# Refining a minibinder against the AP complex sigma subunit

## The starting design

The target was the sigma subunit of an AP complex, an adaptor that sorts membrane cargo, from Bilateria. The binder was a helical miniprotein of 91 residues.

Target sequence: MQFMLLFSRQGKLRLQKWYVPLSDKERKKISRDLVQTILARKPKMCSFLEWRDLKIVYKRYASLYFCCAVEDQDNELITLEIIHRYVELLDKYFGSVCELDIIFNFEKAYFILDEFLLGGEAQETSKKNVLKAIEQADLLQENTFSSGMRC

Starting binder sequence: PPLALDGESPAAYRAHYQAKLALYLRRLRIMVARYREYLRQRGRRPSRAARARLARMARLQATIPGMPEDGQLDALEEMVQFYRGLIREVQ

Predicted complex (target, then binder):
């Protein structure tokens, strides 16, 4: 996996995770161009497209698009399952997860993704084990100062 | 609306969304109050830039109920970023 993007129906990025060394300028251009390409597609059932030299796997969950860029050797169906699993993790953690949760708690959304995907590879596929690791990290963060974003 | 769920009525979706919006707006008010108390305890006053951010956050809190859903999402994100700016300035 080279990157994951979460963006709104209006194309505003809510989360971006990059697993390849790209400059900020390159990331911004890729994000803009890819998001516009995805949003210009008709509301079809197709979750796959080829974009430049990458395979793009994306899925819309209510108001939010989840998008992964993977290499030719990667399995698109496994990648789609990774997206679904990440949504399930967010849902388990936040309870009836919605876009407001991601916006307000973007640092936690990044942390959950990092515990789930190490270097773009799914490391912990059990939702229970990922949630347990997150709970331990929350306890450590509570004991180290974190200003007013803690709930 | 919840990201992962199908089959809820439109009224249930709206109620859930509104409850979470109200929760996060209340949390922002509490967080701003804690920021002001932090400064007061140290005999400090907000900078000119911090006062501008606080005023803009207060205006967004007041206007957000009348916005369409996409506008409310963007307003919440803006307020979160303004709060992070306040915290970064005092560190």
């Amino acid at each position: 996996m080279q990157f994951m993007l979460l963006f709104s129906r209006q194309g505003k990025l809510r989360l971006q995770k990059w697993y390849v060394p790209l400059s900020d300028k390159e990331r911004k251009k890729i994000s803009r161009d890819l998001v516009q390409t995805i949003l210009a597609r008709k509301p079809k059932m197709c979750s796959f497209l080829e974009w430049r030299d990458l395979k793009i796997v994306y899925k819309r969950y209510a108001s939010l698009y989840f998008c992964c860029a993977v290499e030719d050797q990667d399995n698109e169906l496994i990648t789609l399952e990774i997206i679904h699993r990440y949504v399930e993790l967010l849902d388990k953690y936040f309870g009836s997860v919605c876009e407001l949760d991601i916006i307000f708690n973007f640092e936690k959304a990044y942390f959950i993704l990092d515990e789930f995907l190490l270097g773009g590879e799914a490391q912990e596929t059990s939702k229970k084990n990922v949630l347990k690791a997150i709970e331990q990290a929350d306890l450590l963060q509570e004991n180290t100062f974190s200003s007013g974003m803690r709930c | 609306p919840p990201l992962a769920l199908d089959g809820e009525s439109p009224a249930a979706y709206r109620a859930h969304y509104q409850a979470k919006l109200a929760l996060y707006l209340r949390r922002l008010r509490i967080m701003v109050a804690r920021y002001r108390e932090y400064l007061r305890q140290r005999g400090r006053r907000p900078s000119r830039a911090a006062r501008a951010r606080l005023a803009r956050m207060a205006r967004l809190q007041a206007t957000i109920p009348g916005m369409p859903e996409d506008g409310q999402l963007d307003a919440l994100e803006e307020m979160v970023q303004f709060y992070r700016g306040l915290i970064r300035e005092v560190q």

All structures and outcomes described here came from computation, and none was measured in an experiment.

The binder's N-terminal loop lay against the target's Tyr61, Leu64, Phe66, Val97 and Cys98. Its first and third helices flanked the target helix bearing Leu100, Asp101, Ile103 and Phe104. The third helix also formed salt bridges with the target's Lys12, Arg14 and Glu107.

At each step, a script mutated the best design so far. Mutations were carried forward only when the variant came out ahead of that design.

## Step 1: Asp6→Asn/Tyr17→His

The binder's Asp6, in the N-terminal loop, had no stable contact with the target, while Tyr17, in helix 1, rested on the target's Leu100. The modelled interface improved, and both mutations were kept.

His17 still lay against Leu100, and Asn6 remained unengaged. The binder's His16 gained contact with the target's Cys98, while its Lys20 lost a hydrogen bond to the target's Ser96 backbone. A smaller ring evidently sufficed at position 17, but these shifts did not clearly explain the gain or assign it to either mutation.

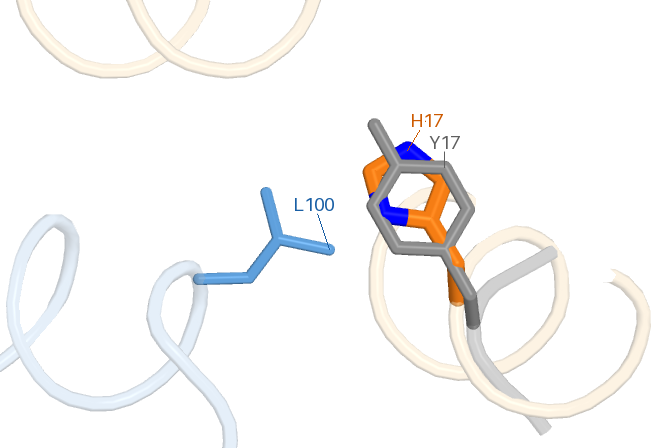
Tyr17→His beside the target's Leu100, with the old side chain in gray, the new one in orange and target residues in blue. Each close-up shows one of several predicted models, with close polar atoms joined by dashes; only those that persist from model to model count as bonds in the text.

## Step 2: Leu3→Phe/Glu77→His

Leu3, in the binder's loop, sat among the target's Tyr61, Leu64, Phe66, Val97 and Cys98. Glu77, in helix 3, paired with the target's Lys12 and Arg14 and touched Ile103. Predicted binding was essentially unchanged.

Phe3 extended to the target's Val87 and Ile102, whereas His77 lost the salt bridges and only grazed the surface. A gain and a loss may have cancelled, or neither may have mattered much.

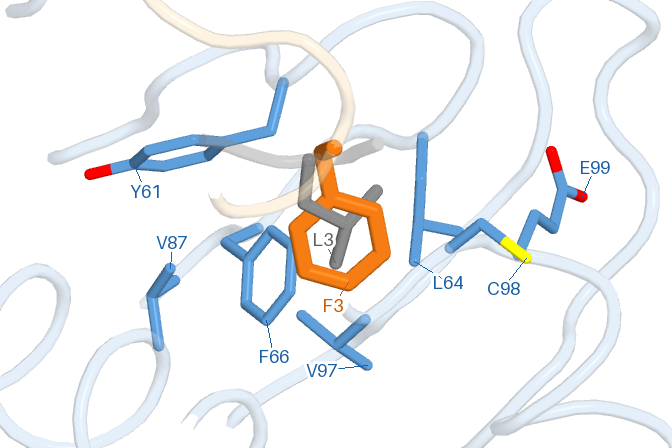
Leu3→Phe among the target's Tyr61, Leu64, Phe66, Val87, Val97 and Cys98.

## Step 3: Lys20→Trp/Leu76→Ser

In helix 1, Lys20 formed a salt bridge with the target's Asp101 and hydrogen bonds to the backbone of Phe94 and Gly95. In helix 3, Leu76 covered the target's Leu100, Ile103 and Phe104. The variant fell far behind in the prediction.

It could not be placed on the target with confidence. Tryptophan lacks lysine's charged, flexible tip, and serine is too small and polar to cover a hydrophobic patch, so either mutation could have been responsible.

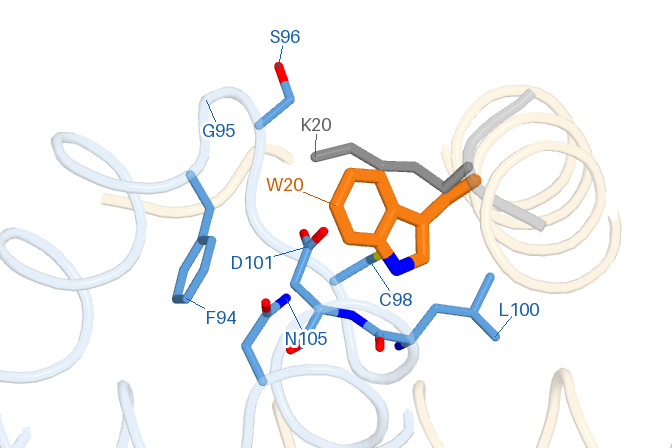
Lys20→Trp near the target's Phe94, Gly95, Cys98 and Asp101, with the variant overlaid on the earlier design's pose.

## Step 4: Pro65→Leu/Gly85→Ala

Neither Pro65, in helix 2, nor Gly85, in helix 3, touched the target consistently. The modelled interface was about as good as before.

Both replacements also stayed clear, although the binder's Asp74 gained a salt bridge with the target's Lys12. Leucine and alanine generally suit helices better than proline and glycine, but no predicted benefit followed here.

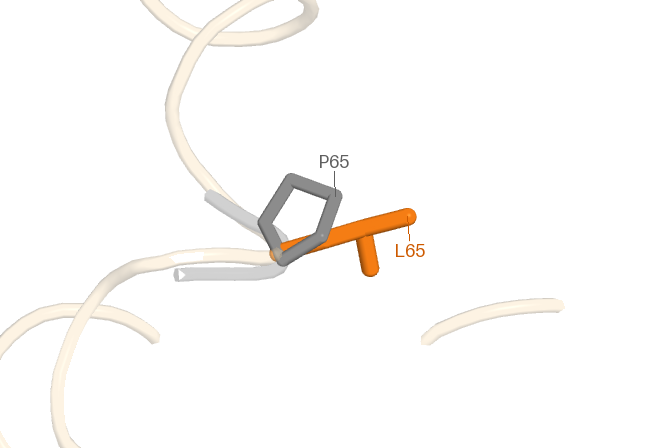
Pro65→Leu, with no target residue near enough to be shown.

## Step 5: His17→Thr/Leu73→Lys

The binder's His17 touched the target's Leu100, and Leu73, in helix 3, lay across the target's Glu99, Leu100 and Ile103. The variant came out level in the prediction.

Thr17 maintained its contact, suggesting that this position did not need a ring. Lys73 retained the packing, probably through its aliphatic stem, and added a salt bridge with Glu99. The new ion pair brought no evident net advantage.

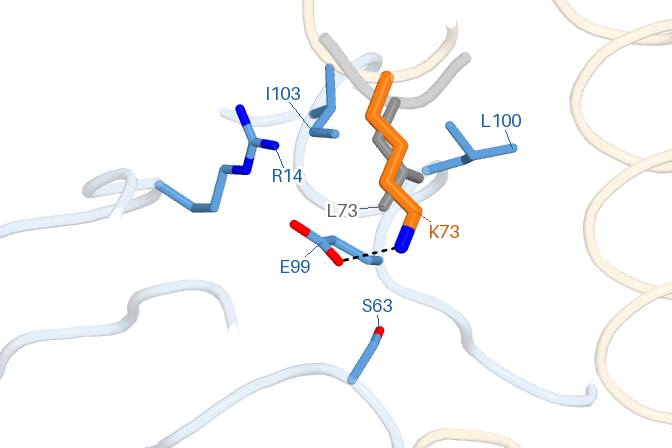
Leu73→Lys beside the target's Glu99, Leu100 and Ile103.

## Step 6: Pro1→Gly/Leu3→Phe

At the binder's N-terminus, Pro1 touched the target's Ala62, and Leu3 occupied the hydrophobic site around Tyr61 and Val97. No appreciable change in affinity was predicted.

Gly1 merely brushed the target. Phe3 again reached the target's Val87 and Ile102 while preserving the backbone hydrogen bond to Val97. Together with step 2, this suggested that the site had room for an aromatic ring without clearly rewarding it.

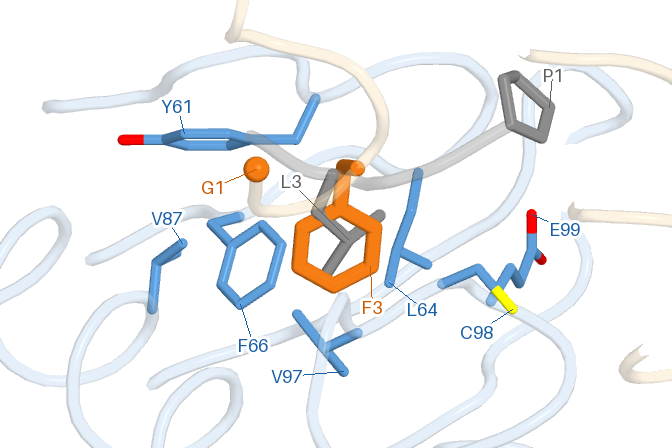
Leu3→Phe and Pro1→Gly near the target's Tyr61, Leu64, Phe66, Val87 and Val97.

## Step 7: Arg84→Gln/Ile87→Trp

Late in helix 3, Arg84 leaned on the target's Phe106 and paired with Glu107, while Ile87 had no lasting contact. The modelled interface held steady.

Gln84 kept the Phe106 contact without the salt bridge, and Trp87 reached the target's Phe145. The ion pair appeared dispensable, unless the added aromatic contact compensated for it.

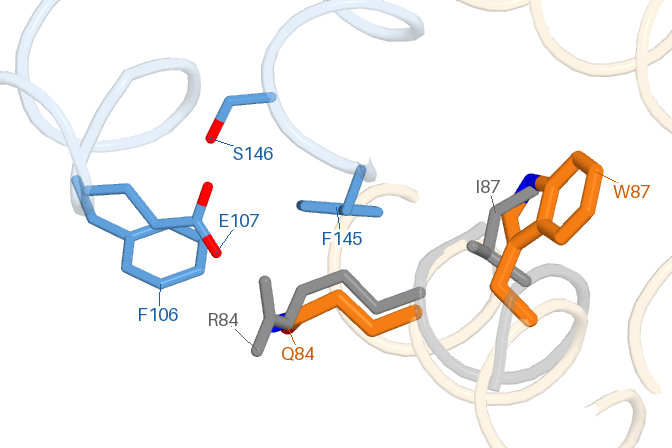
Arg84→Gln and Ile87→Trp beside the target's Phe106, Glu107 and Phe145.

## Step 8: Tyr24→Glu/Tyr83→Ser

Tyr24, in helix 1, packed against the target's Leu100, Asp101 and Phe104 and hydrogen-bonded to Asp101 and Asn105. Tyr83, in helix 3, touched the target's Met149. These mutations were predicted to impair binding severely.

No reliable bound arrangement emerged. Glutamate at position 24 would remove the ring and bring a negative charge close to Asp101, a plausible cause, although the loss of Tyr83 could have contributed.

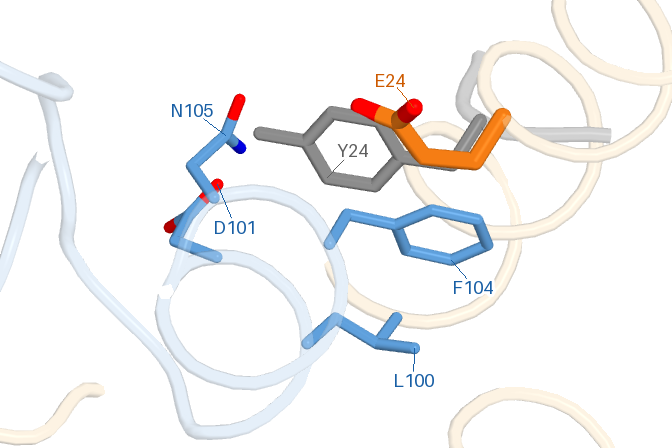
Tyr24→Glu near the target's Leu100, Asp101, Phe104 and Asn105.

## Step 9: Leu73→Asn/Glu77→Asp

In helix 3, Leu73 contacted the target's Glu99, Leu100 and Ile103, and Glu77 paired with the target's Lys12 and Arg14. The variant was predicted to bind more tightly and became the best design so far.

Asn73 gave up Leu100 but stayed against Ile103 and hydrogen-bonded to Glu99. Asp77 kept the Arg14 salt bridge and its own Ile103 contact. Elsewhere, the binder's Leu5 and Tyr13 gained contacts with the target's Glu88 and Ala62, respectively, while its Arg84 lost the salt bridge to Glu107. Compact polar side chains may have fitted this charged border better, but the two mutations were not tested separately.

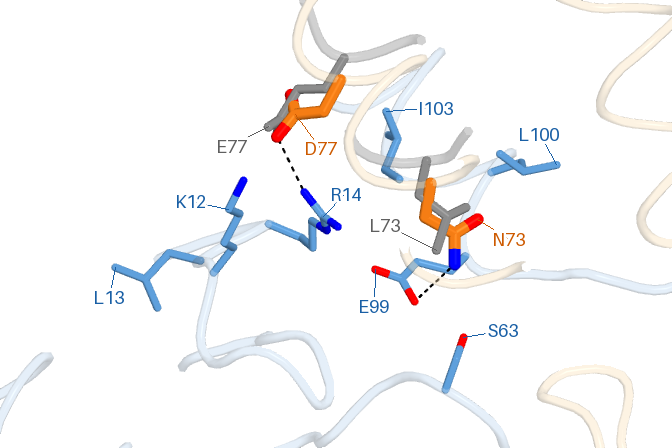
Leu73→Asn and Glu77→Asp facing the target's Lys12, Arg14, Glu99, Leu100 and Ile103.

## Step 10: Leu5→His/Tyr24→Gly

The binder's Leu5, in the loop, touched the target's Tyr61, Val87 and Glu88, while Tyr24 spanned the target's Leu100, Asp101, Phe104 and Asn105. The modelled interface deteriorated sharply.

His5 made no persistent contact, and Gly24 scarcely reached Phe104. The binder's Leu76 also lost its hold on Phe104. Removing the tyrosine probably left a gap and may have loosened helix 1, with the disengaged Leu5 site possibly adding to the cost.

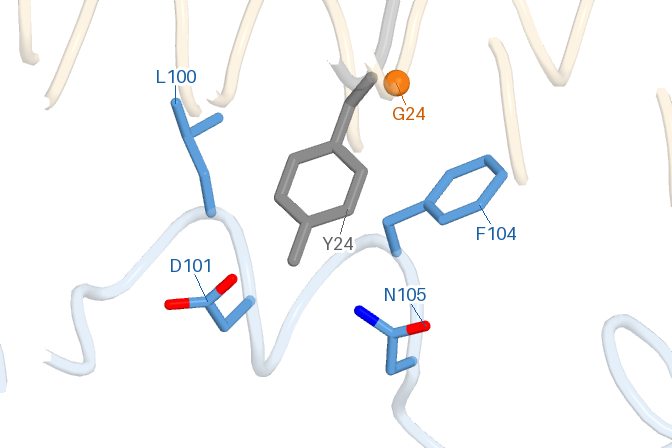
Tyr24→Gly opposite the target's Leu100, Asp101, Phe104 and Asn105.

## Step 11: Tyr83→Asn/Arg84→Lys

In helix 3, Tyr83 rested on the target's Met149 and Arg84 on the target's Phe106. Expected affinity stayed about the same.

Both packing contacts disappeared, and Lys84 formed a salt bridge with the target's Glu107. This tolerance for losing Tyr83 made Tyr24→Glu the likelier cause of the outcome in step 8.

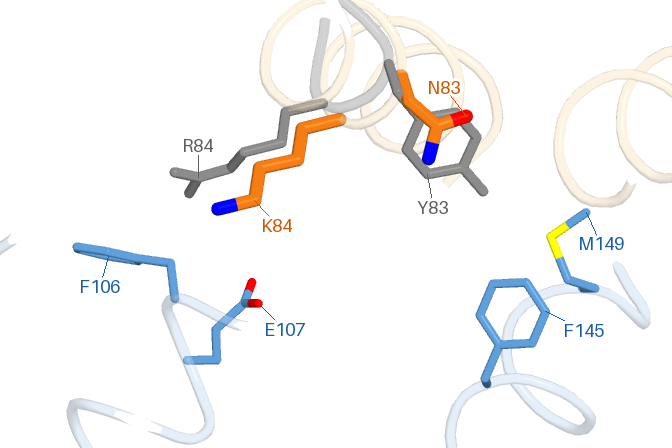
Arg84→Lys and Tyr83→Asn near the target's Phe106, Glu107, Phe145 and Met149.

## Step 12: Tyr24→Arg/Glu69→Gln

The binder's Tyr24 combined packing on the target's Leu100 and Phe104 with hydrogen bonds to Asp101 and Asn105. Glu69, in helix 3, paired with the target's Arg9. The variant was predicted to bind more weakly.

Arg24 formed a salt bridge with Asp101 and still touched Phe104, but lost Leu100 and Asn105. Gln69 disengaged. A long, complementary side chain seemed a better substitute than glutamate or glycine, yet probably an incomplete one. The lost Arg9 pairing may also have mattered.

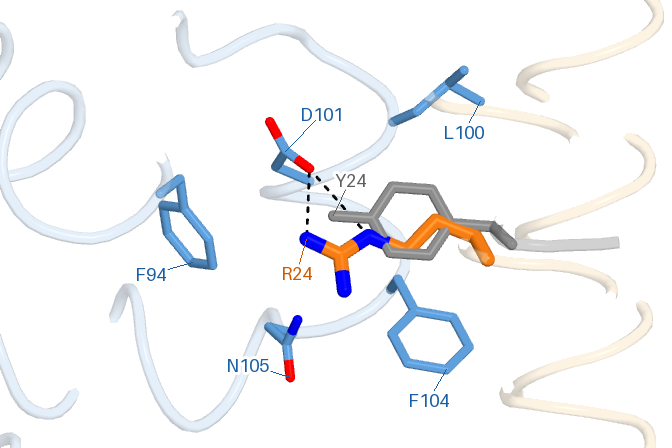
Tyr24→Arg beside the target's Leu100, Asp101, Phe104 and Asn105.

## Step 13: Arg27→Gln/Asp70→Glu

Arg27, in helix 1, touched the target's Phe104 and Cys151 and hydrogen-bonded to the latter's backbone. Asp70, in helix 3, paired with the target's Arg9 and hydrogen-bonded to Gln10. The prediction showed little difference.

Gln27 retained only Phe104, and Glu70 held Gln10 but not Arg9. The interactions they lost were apparently secondary.

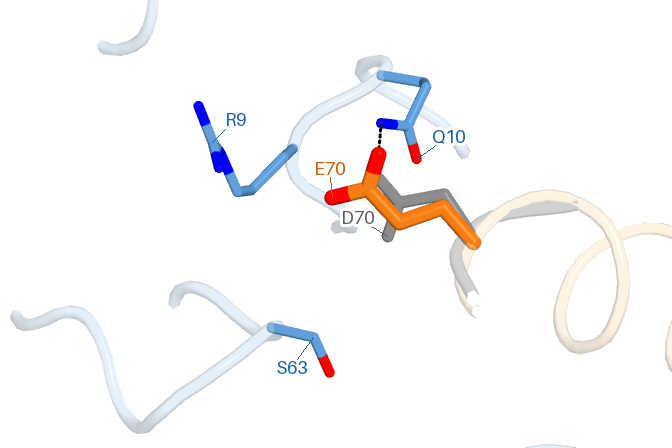
Asp70→Glu near the target's Arg9, Gln10 and Ser63.

## Step 14: Asp77→Asn/Gln91→Arg

The binder's Asp77 paired with the target's Arg14 and touched Ile103, while the C-terminal Gln91 had no regular partner. Predicted binding neither rose nor fell appreciably.

Asn77 lost the salt bridge but remained on Ile103, and Arg91 reached the target's Ser146. As in step 2, a negative charge at position 77 did not appear essential.

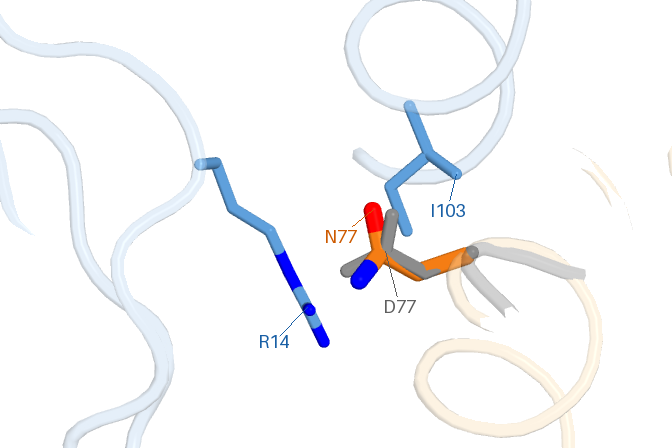
Asp77→Asn beside the target's Arg14 and Ile103.

## Step 15: Leu5→Val/Leu21→Ala

Leu5, in the binder's loop, contacted the target's Tyr61, Val87 and Glu88, and Leu21, in helix 1, packed against the target's Leu100. The pair of mutations was expected to reduce affinity.

Val5 now lay against the target's Tyr61 and Ala62, and Ala21 hardly reached Leu100. The binder's Asn73 and Leu76 lost contact with the target's Ile103, and its Asp74 approached the like-charged Glu99. Shortening the hydrophobic side chains probably unsettled the fit, though their shares could not be separated.

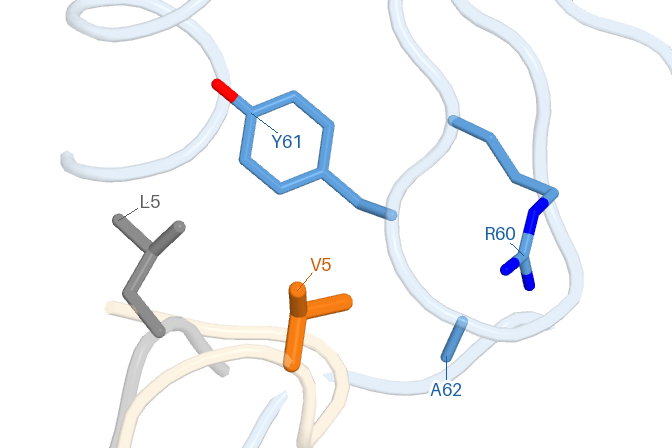
Leu5→Val near the target's Arg60, Tyr61 and Ala62, with the old binder overlaid on the new pose.

## The final design

The best design overall was the one from step 9, carrying Asp6→Asn/Tyr17→His/Leu73→Asn/Glu77→Asp. It came out far ahead of the starting design in the prediction, and its interface was modelled with confidence.

Final binder sequence: PPLALNGESPAAYRAHHQAKLALYLRRLRIMVARYREYLRQRGRRPSRAARARLARMARLQATIPGMPEDGQNDALDEMVQFYRGLIREVQ

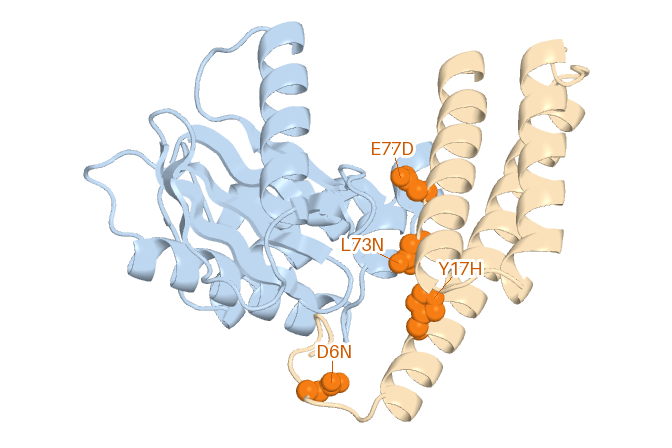
The final complex, with the target in pale blue, the binder in pale orange and the side chains that differ from the start as orange spheres.

## What this target wants from a binder

Because mutations came in pairs, preferences at single positions remain inferences. The predictions favored covering the target's Leu100, Ile103 and Phe104 with substantial hydrophobic side chains, including the binder's Leu21 and Leu76. The most consistent evidence supported the binder's Tyr24, whose ring provided packing while its hydroxyl offered hydrogen bonding. The binder's Lys20 suited the target's Asp101 and nearby backbone carbonyls.

In the binder's loop, the predictions accepted leucine or phenylalanine at position 3 and favored retaining Leu5. Facing the target's Glu99 and Arg14, they favored the short, polar pair Asn73 and Asp77, although the charge at 77 seemed optional. Binder positions 17, 27, 70, 83 and 84 tolerated substitution.

The changes to avoid, according to the predictions, were replacing Tyr24, especially with an acidic or tiny residue, putting a bulky aromatic at 20 together with a small polar residue at 76, and shortening Leu5 and Leu21 together. Extra contacts at the periphery brought no predicted net gain.